The site on this target, a flavodoxin family protein from Macrococcus brunensis, poses a problem of mixed chemistry. Its helices and loops set acidic, basic and amide side chains beside a tyrosine and several aliphatic residues. A binder must cover the nonpolar patches while leaving the polar groups around them with partners or access to water.

Target sequence: MSTLVILAHPNMKESIVNHLWKRELEQENIYVHDLYETYPDEKLDVMHEQKLIEQHDTIVFQFPFYWYSSPPLLKKWLDEVLEEGWAHGSRFSLEGKKIALAISIGDKQYNYEKTGKVTFSLDELISPYIATAIYIKAHYAGYHAMFNVASATENQITADAKELAAFIKSL

The starting binder is a nanobody (VHH) of 117 residues: QVQLVESGGGLVQAGGSLRLSCAASGITVSTADMAWYRQDPGKQRALVARILRDGSITYDDSVKGRFTISRDNAKNTVHLQMNSLKPEDTAVYYCNAKDPDVAKMYWGQGTQVTVSS

This is the structural model for those sequences.
Amino acid sequence: MSTLVILAHPNMKESIVNHLWKRELEQENIYVHDLYETYPDEKLDVMHEQKLIEQHDTIVFQFPFYWYSSPPLLKKWLDEVLEEGWAHGSRFSLEGKKIALAISIGDKQYNYEKTGKVTFSLDELISPYIATAIYIKAHYAGYHAMFNVASATENQITADAKELAAFIKSL
Amino acid sequence: QVQLVESGGGLVQAGGSLRLSCAASGITVSTADMAWYRQDPGKQRALVARILRDGSITYDDSVKGRFTISRDNAKNTVHLQMNSLKPEDTAVYYCNAKDPDVAKMYWGQGTQVTVSS
């Protein structure tokens, strides 16, 4: 029943949503592992990251939706930490663990419909993360997303952060 | 097991000073990320000051220049020196420790700071 949130945001000072999300999660005793803060040179300690994963039942990736994907350090984390022989191939160290996403999105939700400006749903665009979870034999447990964050008030963000915490606790 | 014990709170007049201390056991303050948070009645705990294990320090903008966080490795203690106190600094102050080696965090019981006019 332990959860590790892996946060990847390259500039937390510019993200009120990811900042308030992190604050709410920490109030609820959910540990937030901030990748850009931990690795300012972007050089990951793979063994350390693997050890953290092994000690938690649920992993949540928290990130802003940049160009329909994650910031680069999260992609680097996936590429480097999910090694053959540990995450897949001869060993599946994440087998049976839950993986979920927490995604902040600047644009409005209706743009992420077949008739909207993006023409793809969020569900379709996050499919690489779902495929990753399946491949490493983890259980993809869904996502929490907040749309329209560029126009959101602090009260809206605070309410959303409580919903995020509730989502994580339900996993 | 990990324990964090705050002390140094109390009643002080505006413009005065207090020094909060957080004595840690079961965790080494030099290898942890240590922080002070405050909690107003009915609100979430908010970061006041943080000192990472690499020595990096962060302050909330409202206390910058007035408060100083420091670490005494020999006594396994973290301090918050609070100068030029204002009535709006009145809150319960909590010590927080994050152990990044195991991704666990711990809270103290809190110490009341009251700043009177």

Residues are numbered sequentially along each chain, not by an antibody scheme. All structures and outcomes described here are computational predictions, evaluated at the interface rather than measured.

In the starting model, binder framework residues Gln44, Arg45 and Trp107 hydrogen-bond to target Glu24, Gln27 and Asn29, respectively. Binder Arg50 in CDR2 and Lys98 in CDR3 form salt bridges, while CDR3 residues Ala103 and Met105 lie against the surface around target Tyr31. Each candidate is made from and compared with the reference, the best design up to that point.

## Candidate 1

R50P, in CDR2, gives a better predicted binder and becomes the reference. Binder Arg50 forms a salt bridge with target Glu37 but also lies near the like-charged Lys22; proline makes no lasting target contact. In the new model, binder Lys98 is no longer close to Lys22, and binder Arg45 gains a hydrogen bond to the backbone of target Gln27. Relief of repulsion may outweigh the lost salt bridge.

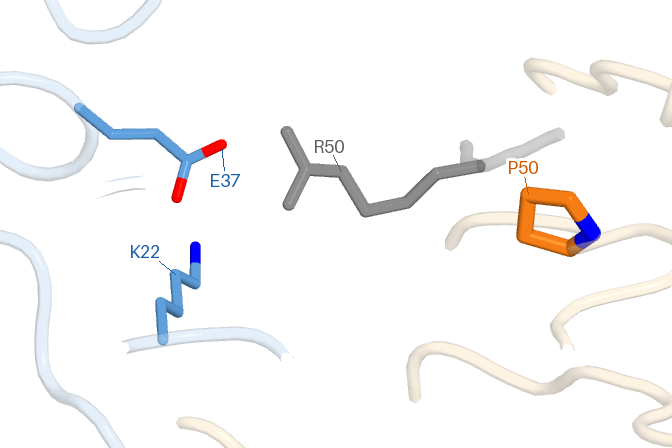
R50P near target Lys22 and Glu37, with the old side chain in gray, the new one in orange and target residues in blue. In every panel, a dashed line is a polar contact in that particular model; the text follows the consensus of the predictions, so the two can differ.

## Candidate 2

V102L+M105L, both in CDR3, is a predicted gain and is carried forward. Binder Val102 rests against target Gln55, whereas leucine only grazes Leu52, Gln55 and His56. Binder Leu105 keeps methionine's packing with target Glu26, Asn29 and Tyr31. Binder Trp107 trades its hydrogen bond to target Asn29 for packing against Glu26 and Gln27, and Arg45 loses its newly gained bond. Better nonpolar fit is a plausible cause, but neither substitution can be credited separately.

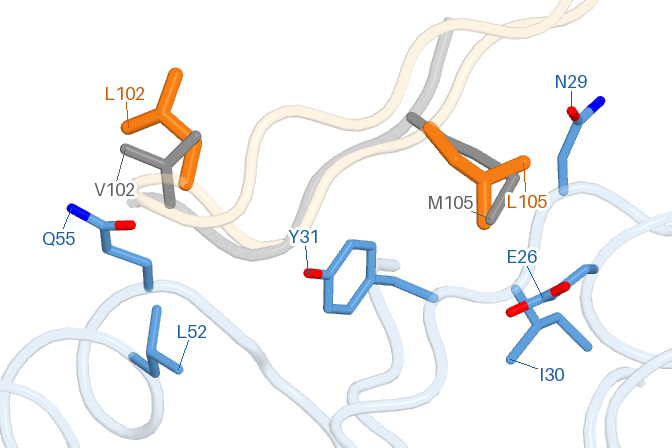
V102L+M105L with target Glu26, Asn29, Ile30, Tyr31, Leu52 and Gln55.

## Candidate 3

A103G+K104I, in CDR3, ranks far worse, and the reference stands. Binder Ala103 sits against target Tyr31 and Leu52, while Lys104 just brushes Tyr31. The candidate cannot be placed reliably on the target, so its contacts are unknown. Glycine removes a methyl group and loosens the backbone, and isoleucine replaces a flexible charge with a branched hydrocarbon; either could unsettle the loop.

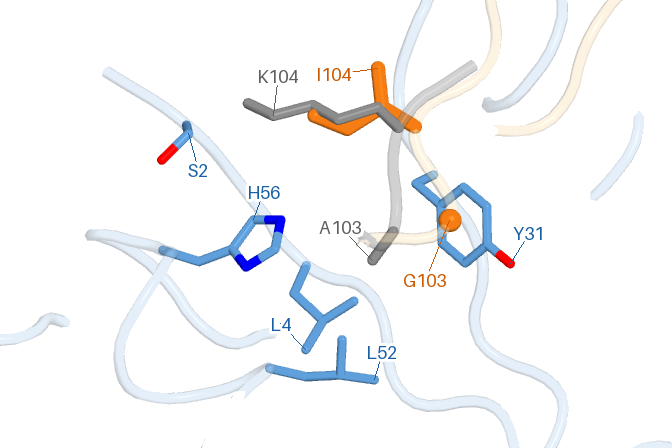
A103G+K104I laid onto the reference pose, with target Ser2, Leu4, Tyr31, Leu52 and His56.

## Candidate 4

The calculation strongly disfavors the CDR3 pair D101K+L105F, which is dropped. Binder Asp101 lightly contacts target His48, Leu52 and Gln55, and Leu105 fits against Glu26, Asn29 and Tyr31. No dependable binding geometry emerges after the change. A phenyl ring may be too bulky for the leucine's place, but the charge reversal at position 101 could equally be responsible.

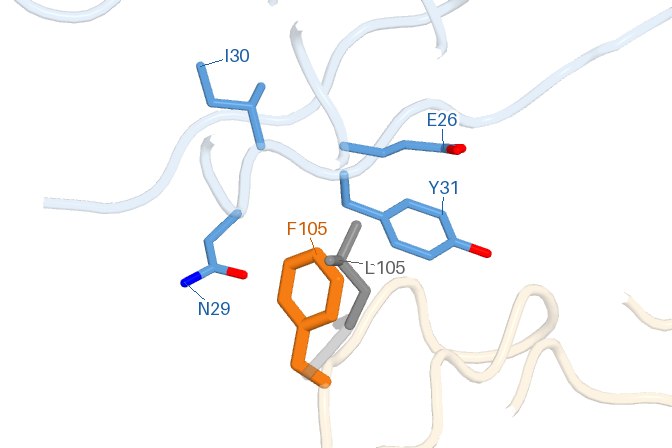
The L105F substitution with target Glu26, Asn29, Ile30 and Tyr31.

## Candidate 5

D99N, in CDR3, ranks better and joins the reference. Aspartate and asparagine at this binder position both make only glancing contact with target Tyr31, so the contacts do not explain the gain. The amide removes a negative charge with little change in shape, which might suit a site bearing glutamates or alter the loop's internal hydrogen bonding.

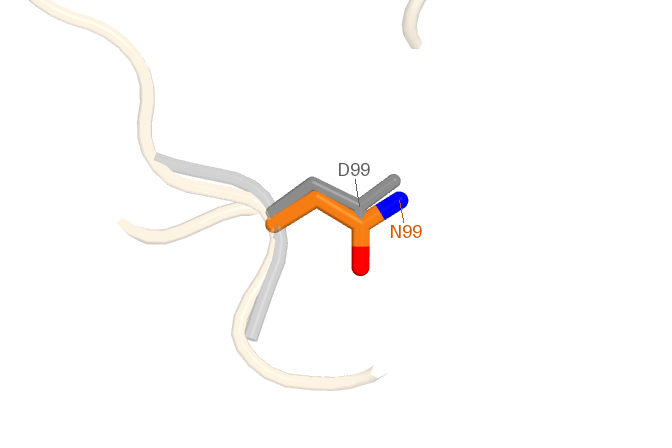
The D99N substitution, with no target residue close enough to be drawn.

## Candidate 6

L102V, which restores the starting CDR3 residue, is a large predicted loss, so leucine stays. Binder Leu102 only skims target Leu52, Gln55 and His56, yet with valine the model finds no convincing placement. Such light contacts hardly account for the effect. Valine is compatible with a bound model in the starting design, so the preference for leucine appears to depend on the other substitutions now present.

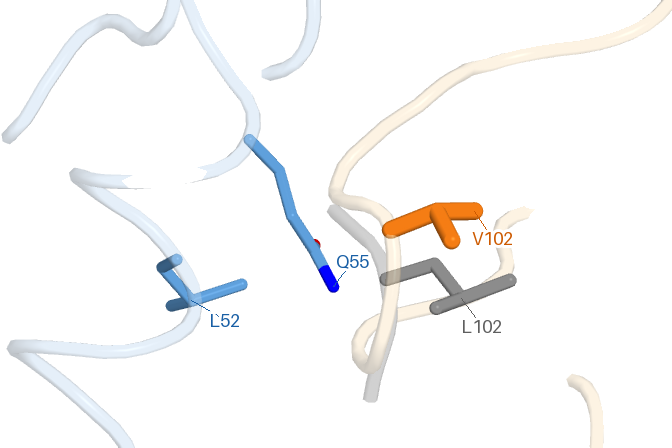
L102V beside target Leu52 and Gln55.

## Candidate 7

With K98L in CDR3, the candidate is a much poorer predicted binder and is set aside. In the reference, binder Lys98 forms a salt bridge with target Glu26 and lies along Tyr31, although it is again near the like-charged Lys22. The leucine variant has no well-defined pose. Leucine offers nonpolar surface but cannot pair with a carboxylate, suggesting that this salt bridge is worth more than the nearby repulsion costs.

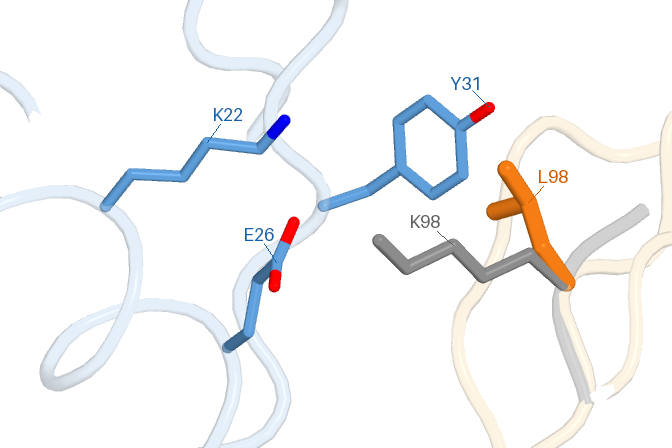
K98L laid onto the reference pose, with target Lys22, Glu26 and Tyr31.

## Candidate 8

K104L+L105Q, in CDR3, is heavily disfavored and is not kept. Binder Lys104 has marginal contacts with target Ser2, Tyr31, Gln55 and His56, while Leu105 nestles against Glu26, Asn29, Ile30 and Tyr31. The resulting complex is too uncertain to interpret. The pair makes a peripheral position nonpolar and a packed position polar, and this candidate alone cannot separate the two effects.

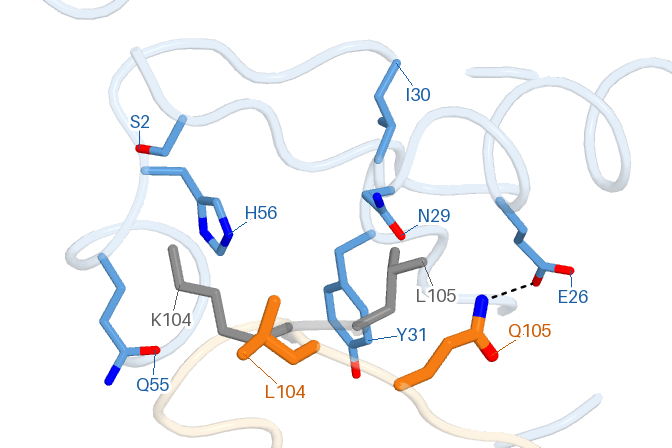
K104L+L105Q with target Ser2, Glu26, Asn29, Ile30, Tyr31, Gln55 and His56.

## Candidate 9

L105Q on its own also ranks far worse, leaving the reference unchanged. The binder's CDR3 leucine covers target Glu26, Asn29, Ile30 and Tyr31, and with glutamine no credible pose remains. This substitution is therefore enough for a loss like that of candidate 8. An amide probably makes a poor replacement for hydrocarbon here, since it must shed water to pack.

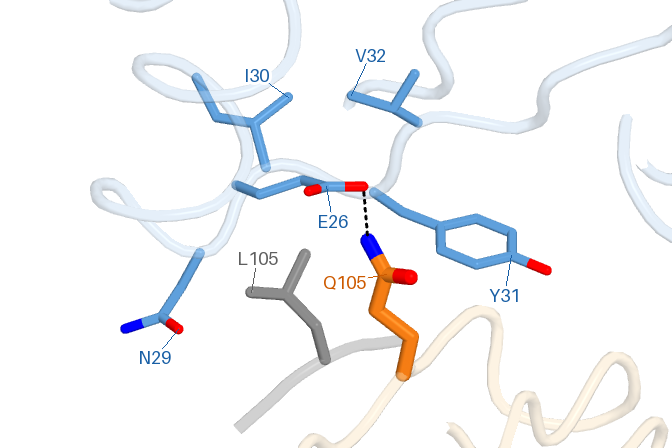
L105Q with target Glu26, Asn29, Ile30, Tyr31 and Val32.

## Candidate 10

L105V brings a large predicted loss, and CDR3 retains leucine. Valine preserves the nonpolar character of the binder side chain facing target Glu26, Asn29, Ile30 and Tyr31, but its placement is unresolved. Hydrophobicity alone thus seems insufficient. Valine is shorter and branches next to the backbone, so it may not reach the surface that both leucine and methionine cover.

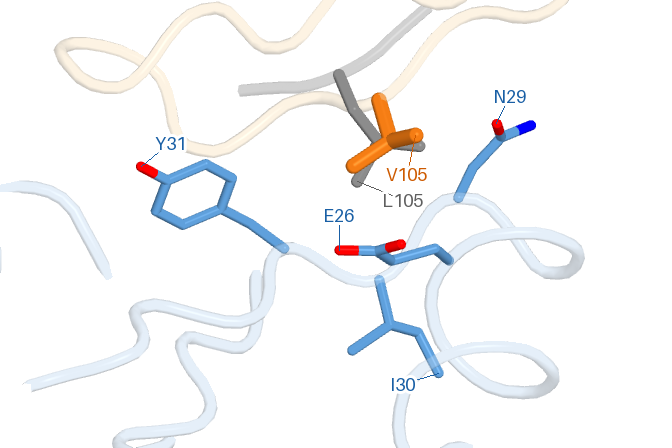
L105V with target Glu26, Asn29, Ile30 and Tyr31.

## Candidate 11

K98F, in CDR3, yields a far poorer predicted binder and is discarded. Phenylalanine could in principle stack with target Tyr31, against which binder Lys98 rests, but it gives up the salt bridge to Glu26, and no trustworthy complex results. With both an aliphatic and an aromatic replacement disfavored, the lysine's charge is the likely common factor.

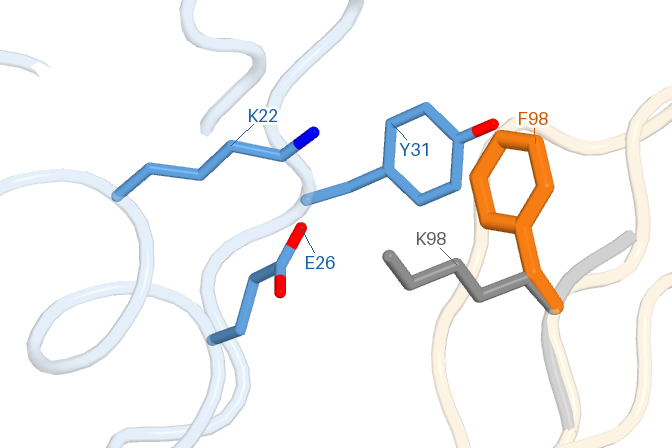
K98F laid onto the reference pose, with target Lys22, Glu26 and Tyr31.

## Candidate 12

L105R is strongly disfavored by the calculation, and the reference holds. Arginine at this CDR3 position might be expected to pair with target Glu26, but the model does not settle on a binding mode. Its long, charged side chain probably cannot reproduce the binder leucine's compact fit against Glu26, Asn29, Ile30 and Tyr31.

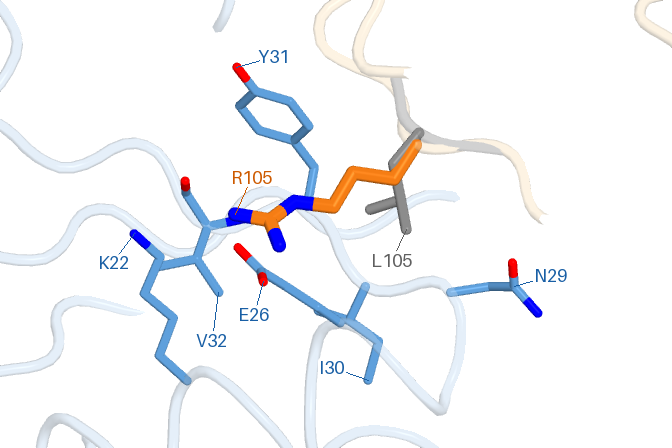
L105R laid onto the reference pose, with target Lys22, Glu26, Asn29, Ile30, Tyr31 and Val32.

## Candidate 13

N99I, in CDR3, ranks much worse and is not adopted. Binder Asn99 makes only slight contact with target Tyr31, yet isoleucine leaves the pose undetermined. Direct contacts offer little explanation. Because aspartate and asparagine both support a bound model, a small polar side chain may help shape the loop in a way that isoleucine cannot.

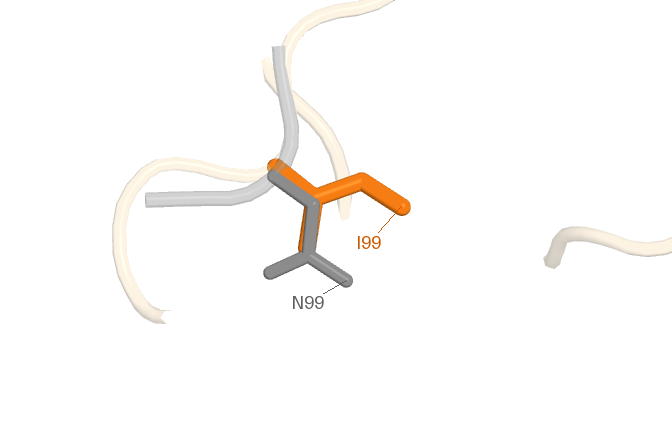
The N99I substitution, with no target residue near enough to be shown.

## Candidate 14

P100R+A103G, in CDR3, is favored by the calculation and becomes the reference. Binder Arg100, like the proline it replaces, only grazes target Tyr31, His48 and Leu52. Binder Gly103 loses alanine's packing with Tyr31 and Leu52 but keeps the backbone hydrogen bond to target His56. No new contact accounts for the gain. Both substitutions give the backbone more freedom, which may let the loop sit more comfortably.

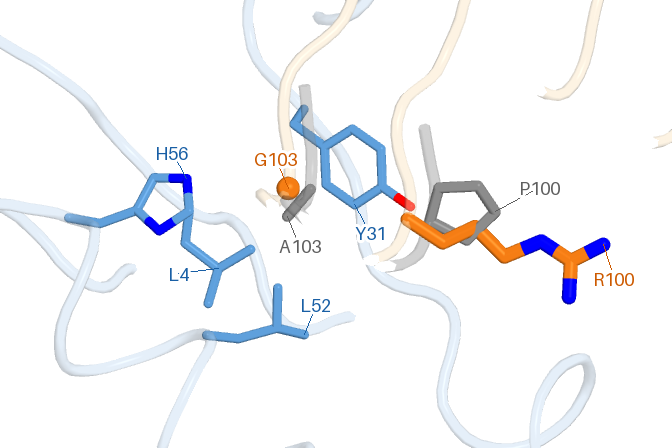
P100R+A103G with target Leu4, Tyr31, Leu52 and His56.

## Candidate 15

P50R+K104I is a large predicted loss, and neither substitution is retained. Binder Pro50 in CDR2 has no persistent target contact, and Lys104 in CDR3 lightly touches target Ser2, Tyr31 and Gln55. The variant lacks a reliable pose. Restoring arginine may bring back the repulsion with target Lys22, but K104I also features in the disfavored candidate 3, so the cause remains open.

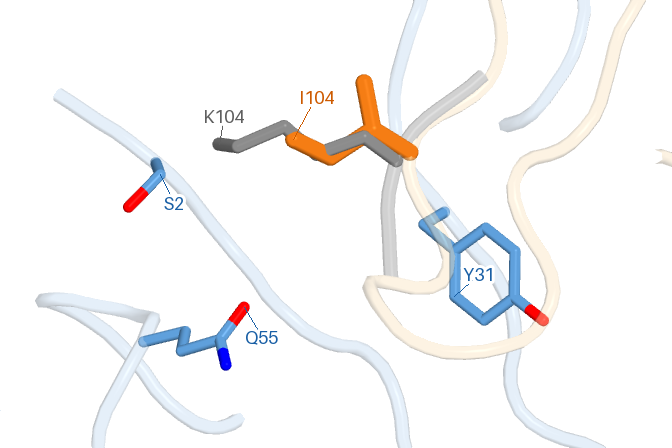
The K104I substitution laid onto the reference pose, with target Ser2, Tyr31 and Gln55.

## Candidate 16

R100P alone makes a much poorer predicted binder, so CDR3 keeps arginine. Binder Arg100 is only loosely in touch with target Tyr31, His48 and Leu52, but restoring proline leaves no clear bound arrangement. This candidate amounts to candidate 5 with A103G, so glycine alone does not deliver the gain of candidate 14. Pro100 supports a bound model alongside Ala103, suggesting that the two positions are coupled through loop conformation.

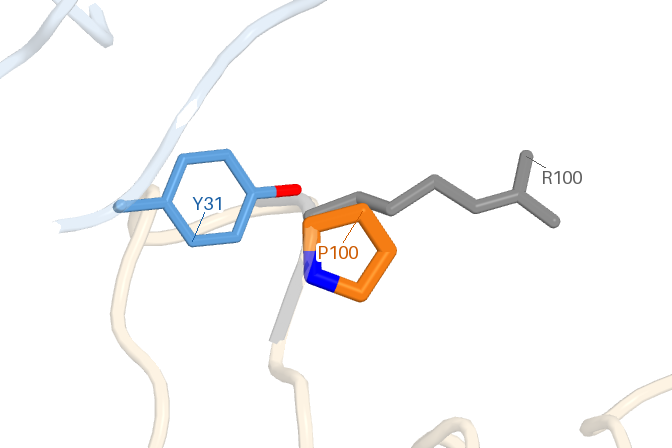
R100P beside target Tyr31.

## Candidate 17

R100P+K104I, in CDR3, ranks far below the reference and is dropped. It replaces two binder cations at the edge of the interface, Arg100 near target Tyr31, His48 and Leu52, and Lys104 near Ser2, Tyr31 and Gln55. The prediction again fails to locate the binder securely. Since R100P already does this by itself, the result shows only that isoleucine does not compensate.

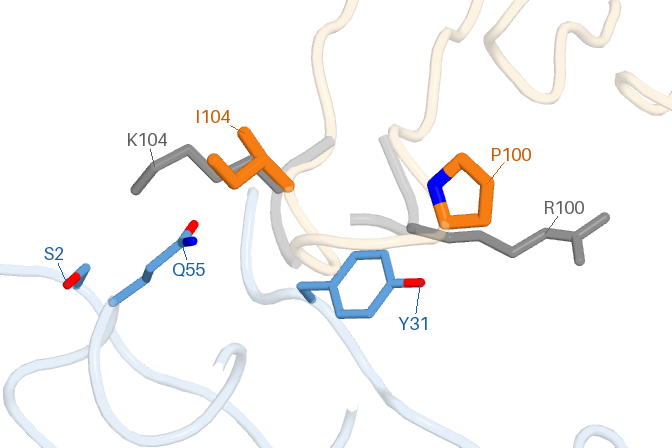
R100P+K104I laid onto the reference pose, with target Ser2, Tyr31 and Gln55.

## Candidate 18

The calculation sharply disfavors D101S+L102Y in CDR3, and the reference is retained. Binder Asp101 and Leu102 both brush target Leu52 and Gln55, with the aspartate also near His48 and the leucine near His56. The variant's position on the target is uncertain. Losing the charge or adding a bulky ring could disturb the loop, but the sparse contacts do not identify a cause.

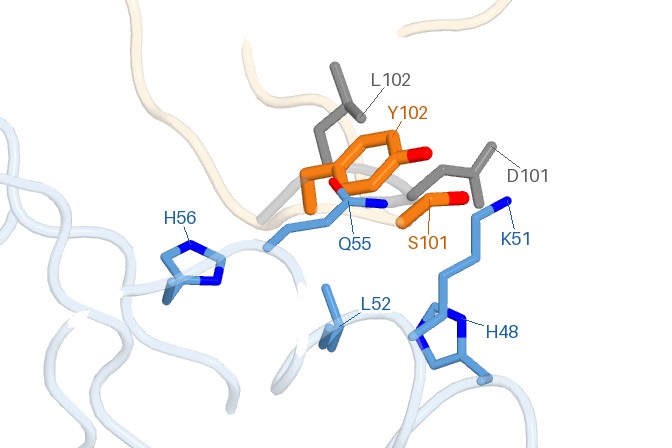
D101S+L102Y laid onto the reference pose, with target His48, Lys51, Leu52, Gln55 and His56.

## The resulting design

Candidate 14 is the best design overall, carrying R50P+D99N+P100R+V102L+A103G+M105L. It ranks far better than the start, although its interface is predicted with only moderate confidence.

Final sequence: QVQLVESGGGLVQAGGSLRLSCAASGITVSTADMAWYRQDPGKQRALVAPILRDGSITYDDSVKGRFTISRDNAKNTVHLQMNSLKPEDTAVYYCNAKNRDLGKLYWGQGTQVTVSS

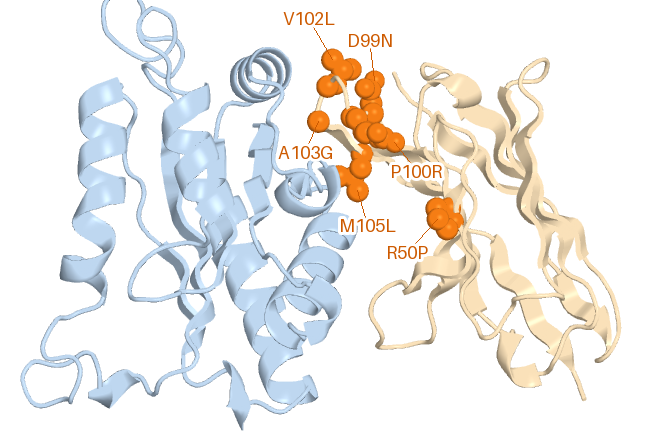
The whole final complex, with the target in pale blue, the binder in pale orange and side chains that differ from the start as orange spheres.

The predictions favor an interface shared between framework and CDR3. Binder Gln44 hydrogen-bonds to target Glu24 and the Leu20 backbone, the Arg45 backbone bonds to Gln27, and Trp107 lies against Glu26 and Gln27 while bonding to the Glu26 backbone. These framework residues are never varied, so their importance is inferred from the model.

In CDR3, the clearest predicted preferences are lysine at binder position 98, pairing with target Glu26, and a leucine-sized nonpolar side chain at 105, covering Glu26, Asn29, Ile30 and Tyr31. The calculation also favors asparagine at 99, leucine at 102, and Arg100 together with Gly103, whose backbone bonds to target His56. These positions may act mainly through loop shape. Asp101 and Lys104 are changed only within disfavored pairs, so their individual roles are unresolved.

The predictions argue against arginine at binder position 50 near target Lys22, nonpolar replacements for Lys98, isoleucine at 99, proline at 100 alongside Gly103, and short, polar or charged side chains at 105.